The target is a site-specific recombinase of the phage integrase family, from Phocaeicola plebeius.

Target sequence: MYHLDPDHKERGFLTEDEIQALSAIKLDNPNFALARDLFLFGCWTGISFTDIKNLTTDNIVEMNGASWIVSKRQKTGVSFQIKLMDIPMQIIKRHEAFRTDKRLFNIGSLDMVNRRIKKIAKRCGIEKPISFHSGRHITLSYSLKTRDLQRLSA

Starting binder: DIKEFLVDRIWVLADFEEELEEAYEKYKKNKDNKSIAKLLKKLLKIIKKKIRKSEKLLMKIAQ

Co-folded model of the target and the binder:
Amino acid sequence: MYHLDPDHKERGFLTEDEIQALSAIKLDNPNFALARDLFLFGCWTGISFTDIKNLTTDNIVEMNGASWIVSKRQKTGVSFQIKLMDIPMQIIKRHEAFRTDKRLFNIGSLDMVNRRIKKIAKRCGIEKPISFHSGRHITLSYSLKTRDLQRLSA
Amino acid sequence: DIKEFLVDRIWVLADFEEELEEAYEKYKKNKDNKSIAKLLKKLLKIIKKKIRKSEKLLMKIAQ
């Protein structure tokens, strides 16, 4: 009765337990810590890799006591505004000391980021094929816009 | 400046540690390479310590 094979149907989706495992894993190498944080940042904000790579401190705008990302999609030129919830903001702050220019994150190649994400996922027991680009997995991106998901991450 | 130096150092060490880890995994598969694998594991320990020390210093000057 497996016309809904969990492994195949969930290739584009991560469970909350899988996201928590990725969040909790100890990563001593900065390249891997950054790759994990970029993946989670994409999950929580819904922003593509290319647009995250282009984010600068000028894109963080304070409005009504909250921080927002205000930018344009490189692919389409369409403006977007995303309220920074606690987890994405913590990720930004965690990498603040590494800034040598205006960019929020010191990102190299997407290929290297994806290679590191795959290794991290394997260590977490995630057997699904996973990458940042194809795996801007929206299982939680709808939920990342809600307060309940922020409480789970605290 | 000192911040840029530390950031560059951390990324260089991180890349090197990553390469050493791959070499260690390759060599530990074969019992004939036991002494080389042991040396690589020792070197990995040293590099990881240097990364951690450099990160602590970076966090101090970033405050």

Nothing here is measured in a lab: every structure and every outcome is a computed prediction.

The first mutant is D15Q, in the binder's first helix, where D15 hydrogen bonds to the target's N31. By the model's reckoning, it is a far weaker binder than the starting design, which remains the reference. It has no reliable bound structure to inspect. Glutamine is both longer than aspartate and uncharged, so either reach or charge could be responsible.

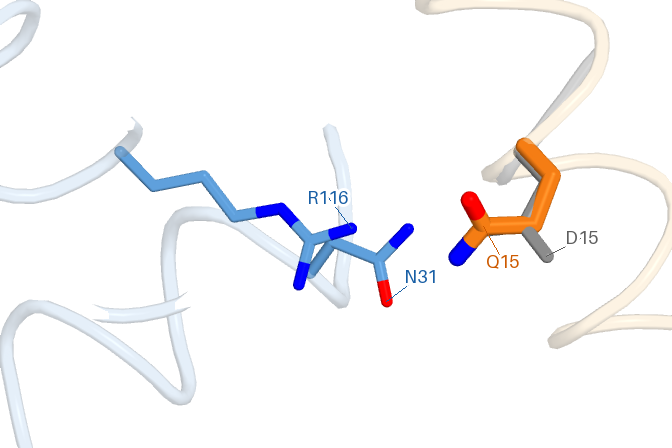
D15Q overlaid on the reference pose near the target's N31 and R116, with the old side chain gray, the new one orange and target residues blue. Here and below, any dashes link polar atoms that lie close in one sampled model; the text counts only contacts that most of the models share.

E4R reverses a charge near the start of the same helix, where E4 rests against the target's T100. Following this swap, the predicted complex is more stable. R4 keeps that contact and adds a hydrogen bond to the T100 backbone. Arginine can donate to a backbone carbonyl while glutamate cannot, which may account for the gain. E4R joins the reference.

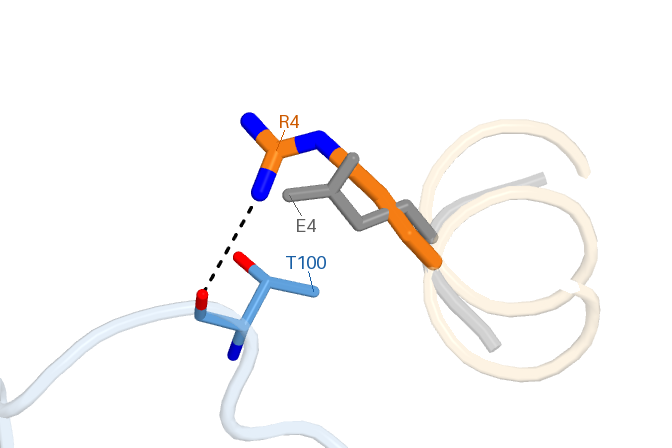
E4R beside the target's T100.

Further along helix 1, E17R replaces a glutamate that lies against the target's N29 and hydrogen bonds to it. Predicted binding drops sharply, and the model cannot place the binder with confidence. The lost bond or a poor fit for a long, positive side chain could each contribute. E17 stays.

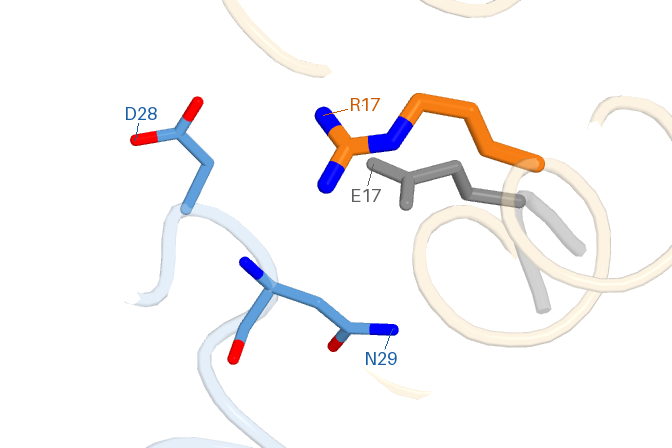
E17R with the target's D28 and N29.

A62H sits at the end of the binder's second helix, where the small alanine touches the target's A97. The model rates this mutant a stronger binder than the reference. H62 contacts E96 as well as A97, so the ring probably covers surface that a methyl group cannot reach. The reference now carries E4R/A62H.

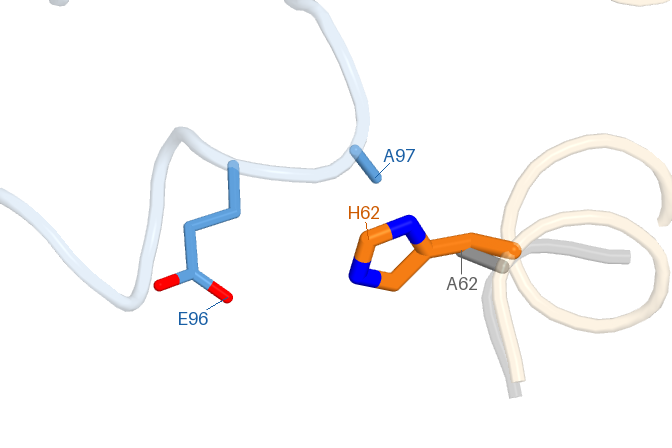
A62H next to the target's E96 and A97.

D15N returns to the aspartate that bonds to the target's N31. The computed complex is about equally stable, and N15 makes a hydrogen bond to the same partner. Asparagine drops the charge but keeps aspartate's length, which suggests that glutamine's trouble was its extra methylene. The reference keeps D15 for now.

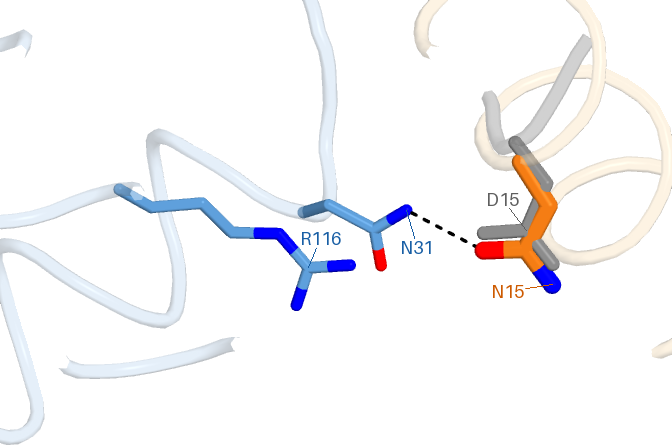
D15N with the target's N31 and R116.

E18Q is another acid-to-amide swap in helix 1. E18 hydrogen bonds to the target's N31, leans on F32 and R116, and forms a salt bridge with R116. Modelled binding falls steeply. Q18 still touches F32, but the salt bridge becomes an ordinary hydrogen bond and the bond to N31 is gone. Since the two side chains are nearly the same size, the carboxylate itself seems to be what matters. E18 is retained.

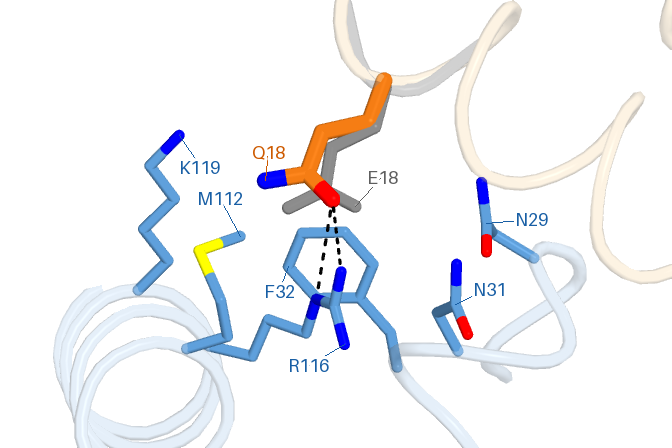
E18Q among the target's N29, N31, F32, M112, R116 and K119.

E17K again replaces the binder glutamate that bonds to the target's N29. By the model's reckoning, this is a far weaker binder than the reference. K17 gives up N29 for a salt bridge with the target's D28, and the binder's K48 also pairs with D28. New ion pairs evidently need not improve a design. Taken with E17R, the result suggests that a long, positive side chain is unsuitable here, though the contacts don't show why. The swap is dropped.

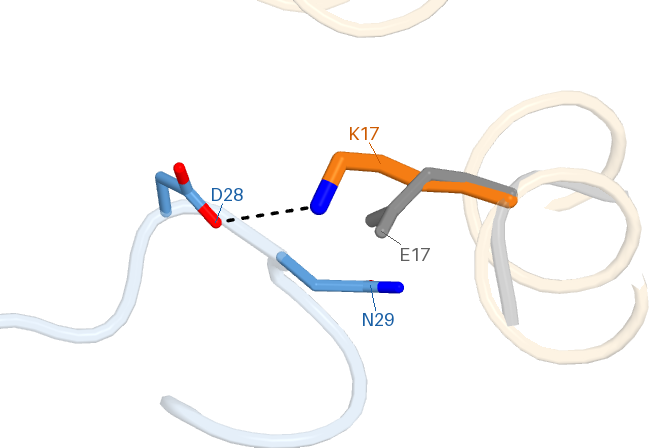
E17K near the target's D28 and N29.

D15G/E22N/I51K/L58W alters both helices. In the first, D15 bonds to the target's N31 and E22 forms a salt bridge with K119. In the second, I51 rests on the target's P30, and L58 on A97 and F98. The predicted complex is much less stable, with no dependable binding mode. Glycine can destabilize a helix, N22 cannot form a salt bridge, and two nonpolar contacts change charge or size, so no single swap can be blamed. None is kept.

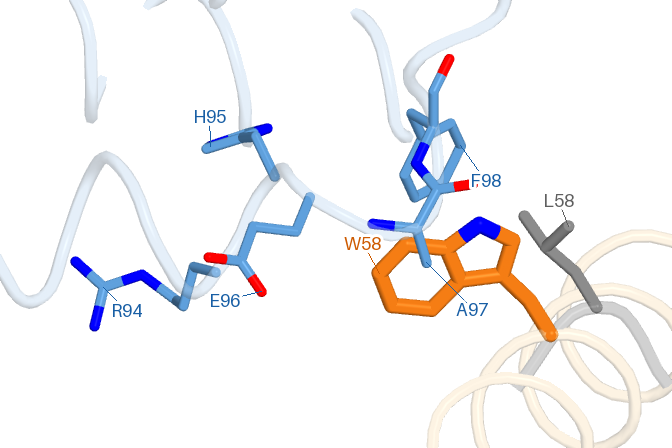
L58W superimposed on the reference pose by the target's R94, H95, E96, A97 and F98.

I51S changes just the helix 2 isoleucine that lies against the target's P30. Predicted binding stays roughly level. Serine only grazes P30, and the binder's E17 also loses its hydrogen bond to the target's N29. Apparently neither contact is essential, which argues that E17R and E17K suffer from more than the loss of that bond. The reference is unchanged.

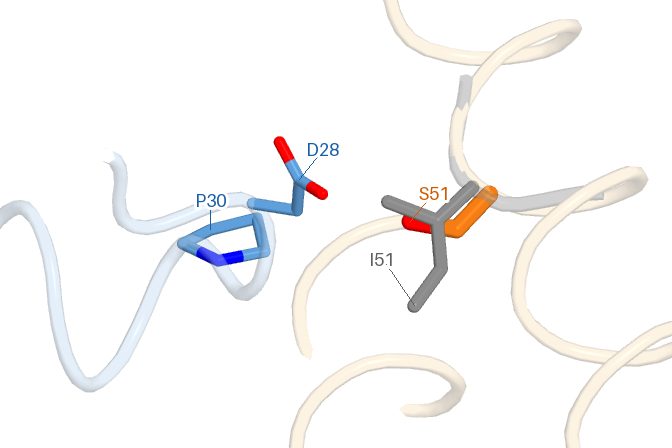
I51S with the target's D28 and P30.

K3W/I10Y/W11Q/E18T runs along helix 1. K3 hydrogen bonds to the backbone of the target's R99, I10 touches P30 and F98, and W11 spreads across P30, N31, L34, F98 and N106. E18 engages N31, F32 and R116. The model makes this a far weaker binder and finds no convincing pose. Losing the broad indole surface and the E18 carboxylate are both plausible causes, but four simultaneous swaps cannot be separated. All are discarded.

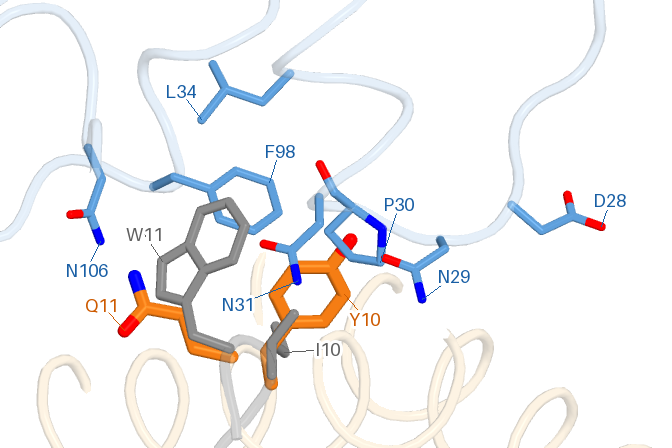
W11Q and I10Y overlaid on the reference pose around the target's N29, P30, N31, L34, F98 and N106.

In D1S/D15N/E17H/E22D, the binder's N-terminal D1 has no steady target contact, while D15 bonds to the target's N31, E17 bonds to N29 and E22 pairs with K119. Following these swaps, the modelled complex is more stable. S1 stays clear of the interface, N15 keeps the N31 bond, and H17 only brushes N29. D22 forms salt bridges with both R115 and K119, and the binder's K48 gains one with the target's D28.

The added ion pairs may help, although the K48 pairing also appeared with E17K and cannot be enough in itself. D15N was neutral alone, and the other swaps are not isolated, so the credit belongs to the set. All four enter the reference.

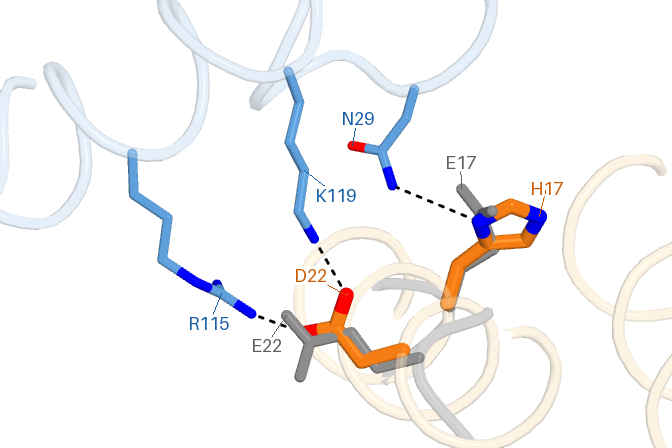
E22D and E17H with the target's N29, R115 and K119.

E55D shortens a helix 2 glutamate that makes only glancing contact with the target's P30 and F98. Computed binding drops. D55 still skims F98 but no longer reaches P30, a small difference that hardly explains the result. Aspartate's lower helix propensity might play a part. E55 stays.

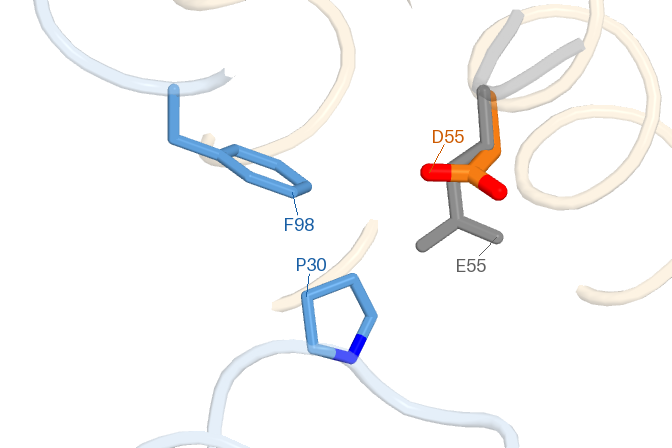
E55D near the target's P30 and F98.

R4H/D22P/K48A/L58F changes four contact residues. The binder's R4 lies against the target's T100, D22 pairs with R115 and K119, K48 pairs with D28, and L58 rests on A97 and F98. By the model's reckoning, the mutant binds far more weakly, and its placement is uncertain. It removes the charges behind several salt bridges and puts a proline into helix 1, so it says little about phenylalanine at 58 in particular. The reference stands.

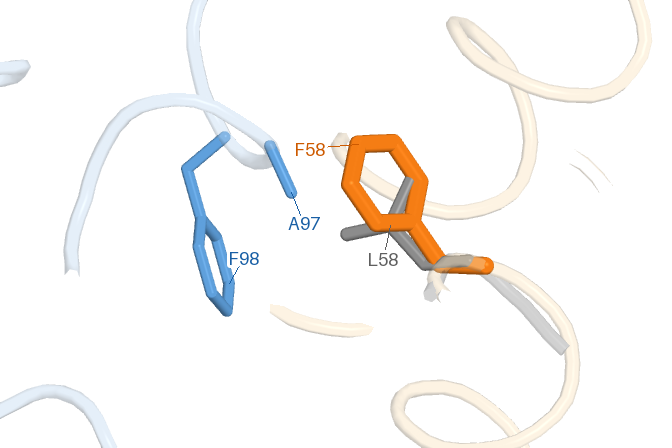
L58F superimposed on the reference pose beside the target's A97 and F98.

I10M swaps the helix 1 isoleucine that touches the target's P30 and F98. The predicted complex is about as stable as before. M10 keeps both partners while other contacts shuffle. The binder's E55 settles against F98 and H62 hydrogen bonds to the target's E96, but W11 loses F98, and L58 and M59 lose A97. These changes may roughly cancel, with either nonpolar side chain serving at position 10. I10 is retained.

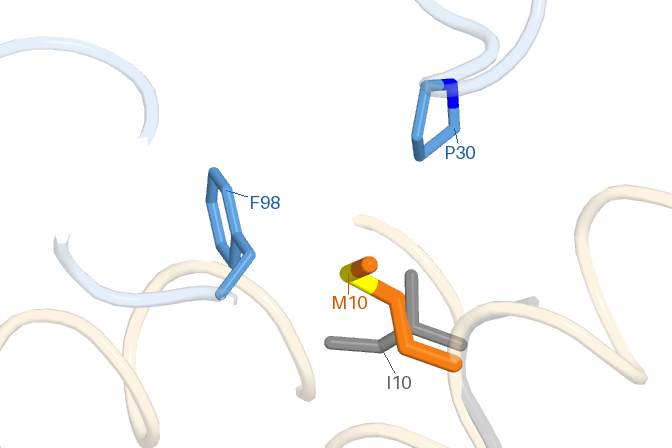
I10M with the target's P30 and F98.

H62M replaces the helix 2 histidine that covers the target's E96 and A97. Modelled binding declines. M62 touches only A97, as the original alanine did, and the binder's E18 also loses its close packing with the target's R116. This supports the idea that reaching E96 is what makes histidine useful, and H62 stays.

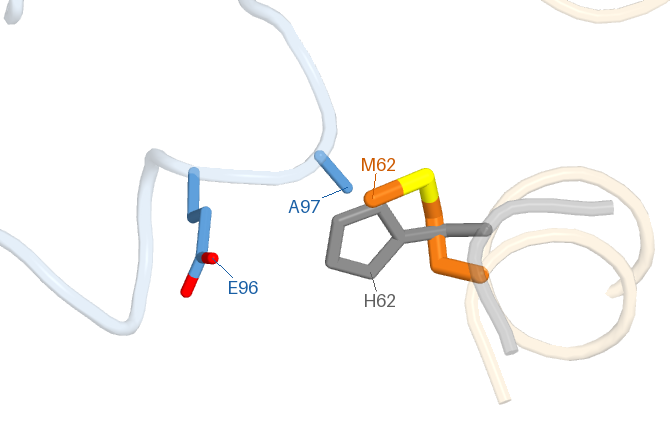
H62M beside the target's E96 and A97.

L58K puts a charge one helical turn earlier, where the binder's leucine rests on the target's A97 and F98. The model rates it a far weaker binder and offers no trustworthy complex. A likely reason is that lysine would have to shed water from its charged tip against a nonpolar patch, with little in return. The reference keeps L58.

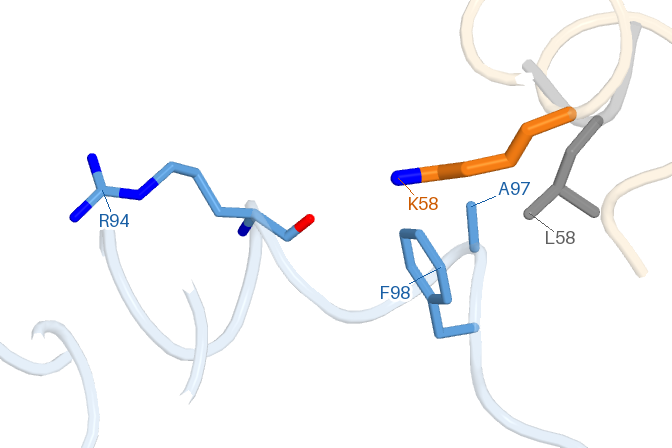
L58K overlaid on the reference pose near the target's R94, A97 and F98.

R9K/V12S/F16I/H62F combines three helix 1 positions that have no lasting target contact with the histidine on the target's E96 and A97. The computed complex is about equally stable. K9, S12 and I16 remain out of contact, and F62 touches both E96 and A97. A flat ring may therefore matter more at 62 than histidine's polarity, though the other swaps could mask a difference. Nothing is carried forward.

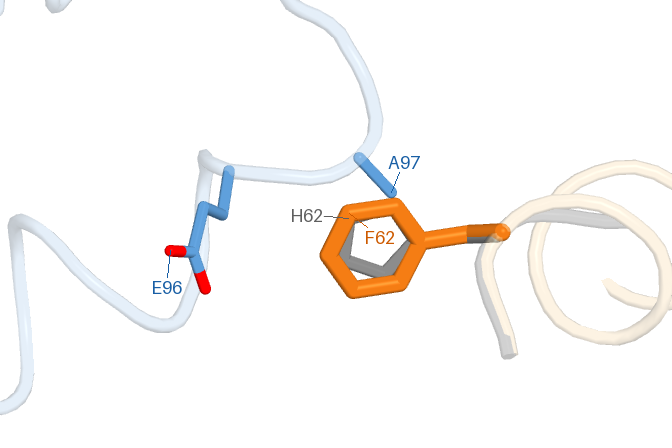
H62F with the target's E96 and A97.

In W11I/N15H/E18D/L58Y, the binder's W11 starts out against the target's P30, N31 and F98, and N15 bonds to N31. E18 contacts N31 and F32 and now pairs with both R115 and R116, while L58 sits on A97 and F98. Predicted binding falls a long way, and no pose is well supported. All three of these N31 partners change shape at once, along with the leucine, so the individual costs are unknown. The swaps are not adopted.

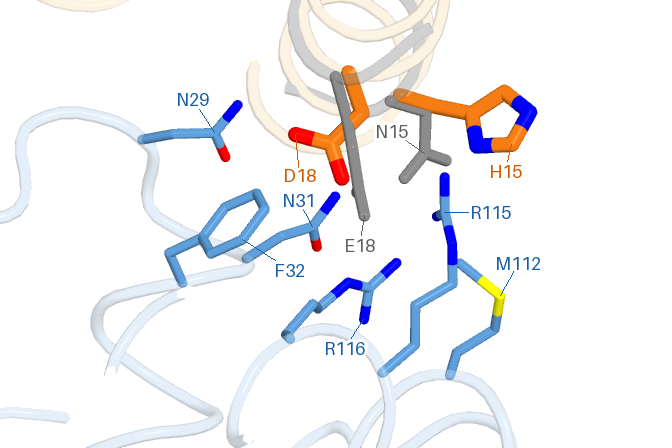
E18D and N15H superimposed on the reference pose among the target's N29, N31, F32, M112, R115 and R116.

The best design overall is D1S/E4R/D15N/E17H/E22D/A62H, which is predicted to bind far better than the starting design, with a confidently modelled interface.

Final binder: SIKRFLVDRIWVLANFHEELEDAYEKYKKNKDNKSIAKLLKKLLKIIKKKIRKSEKLLMKIHQ

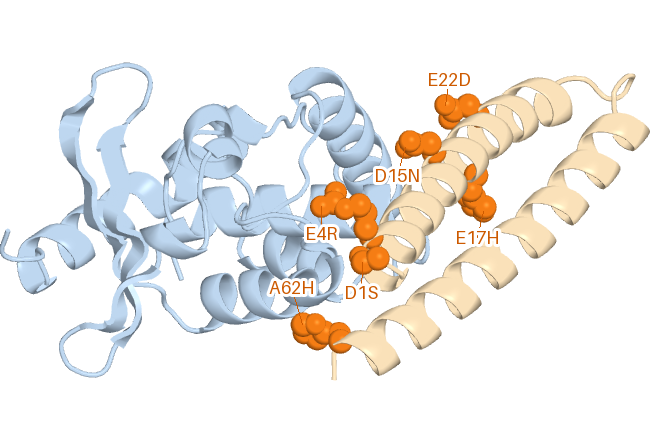
The whole final complex, with the target pale blue, the binder pale orange and the side chains that differ from the start as orange spheres.

For this target, the predictions favor nonpolar coverage of P30, A97 and F98, supplied by the binder's V7, I10, W11, A14, L58 and M59. Leucine at 58 has the clearest support, while methionine can serve at 10 and position 51 tolerates serine. W11 makes broad contacts but was never changed alone. Position 62 appears to want a ring that reaches the target's E96 as well as A97, with histidine best supported.

Around that patch, the predictions favor glutamate at binder position 18 for the target's N31, R115 and R116, and a short aspartate or asparagine at 15 for N31. Arginine is preferred over glutamate at 4, beside the target's T100. The final design also has an acid at 22 facing R115 and K119, K48 paired with D28, and K3 bonded to the R99 backbone, though none of these was tested in isolation.

The swaps to avoid, on these predictions, are glutamine at 15 or 18, lysine or arginine at 17 and lysine at 58, with smaller penalties expected for aspartate at 55 and for methionine in place of H62.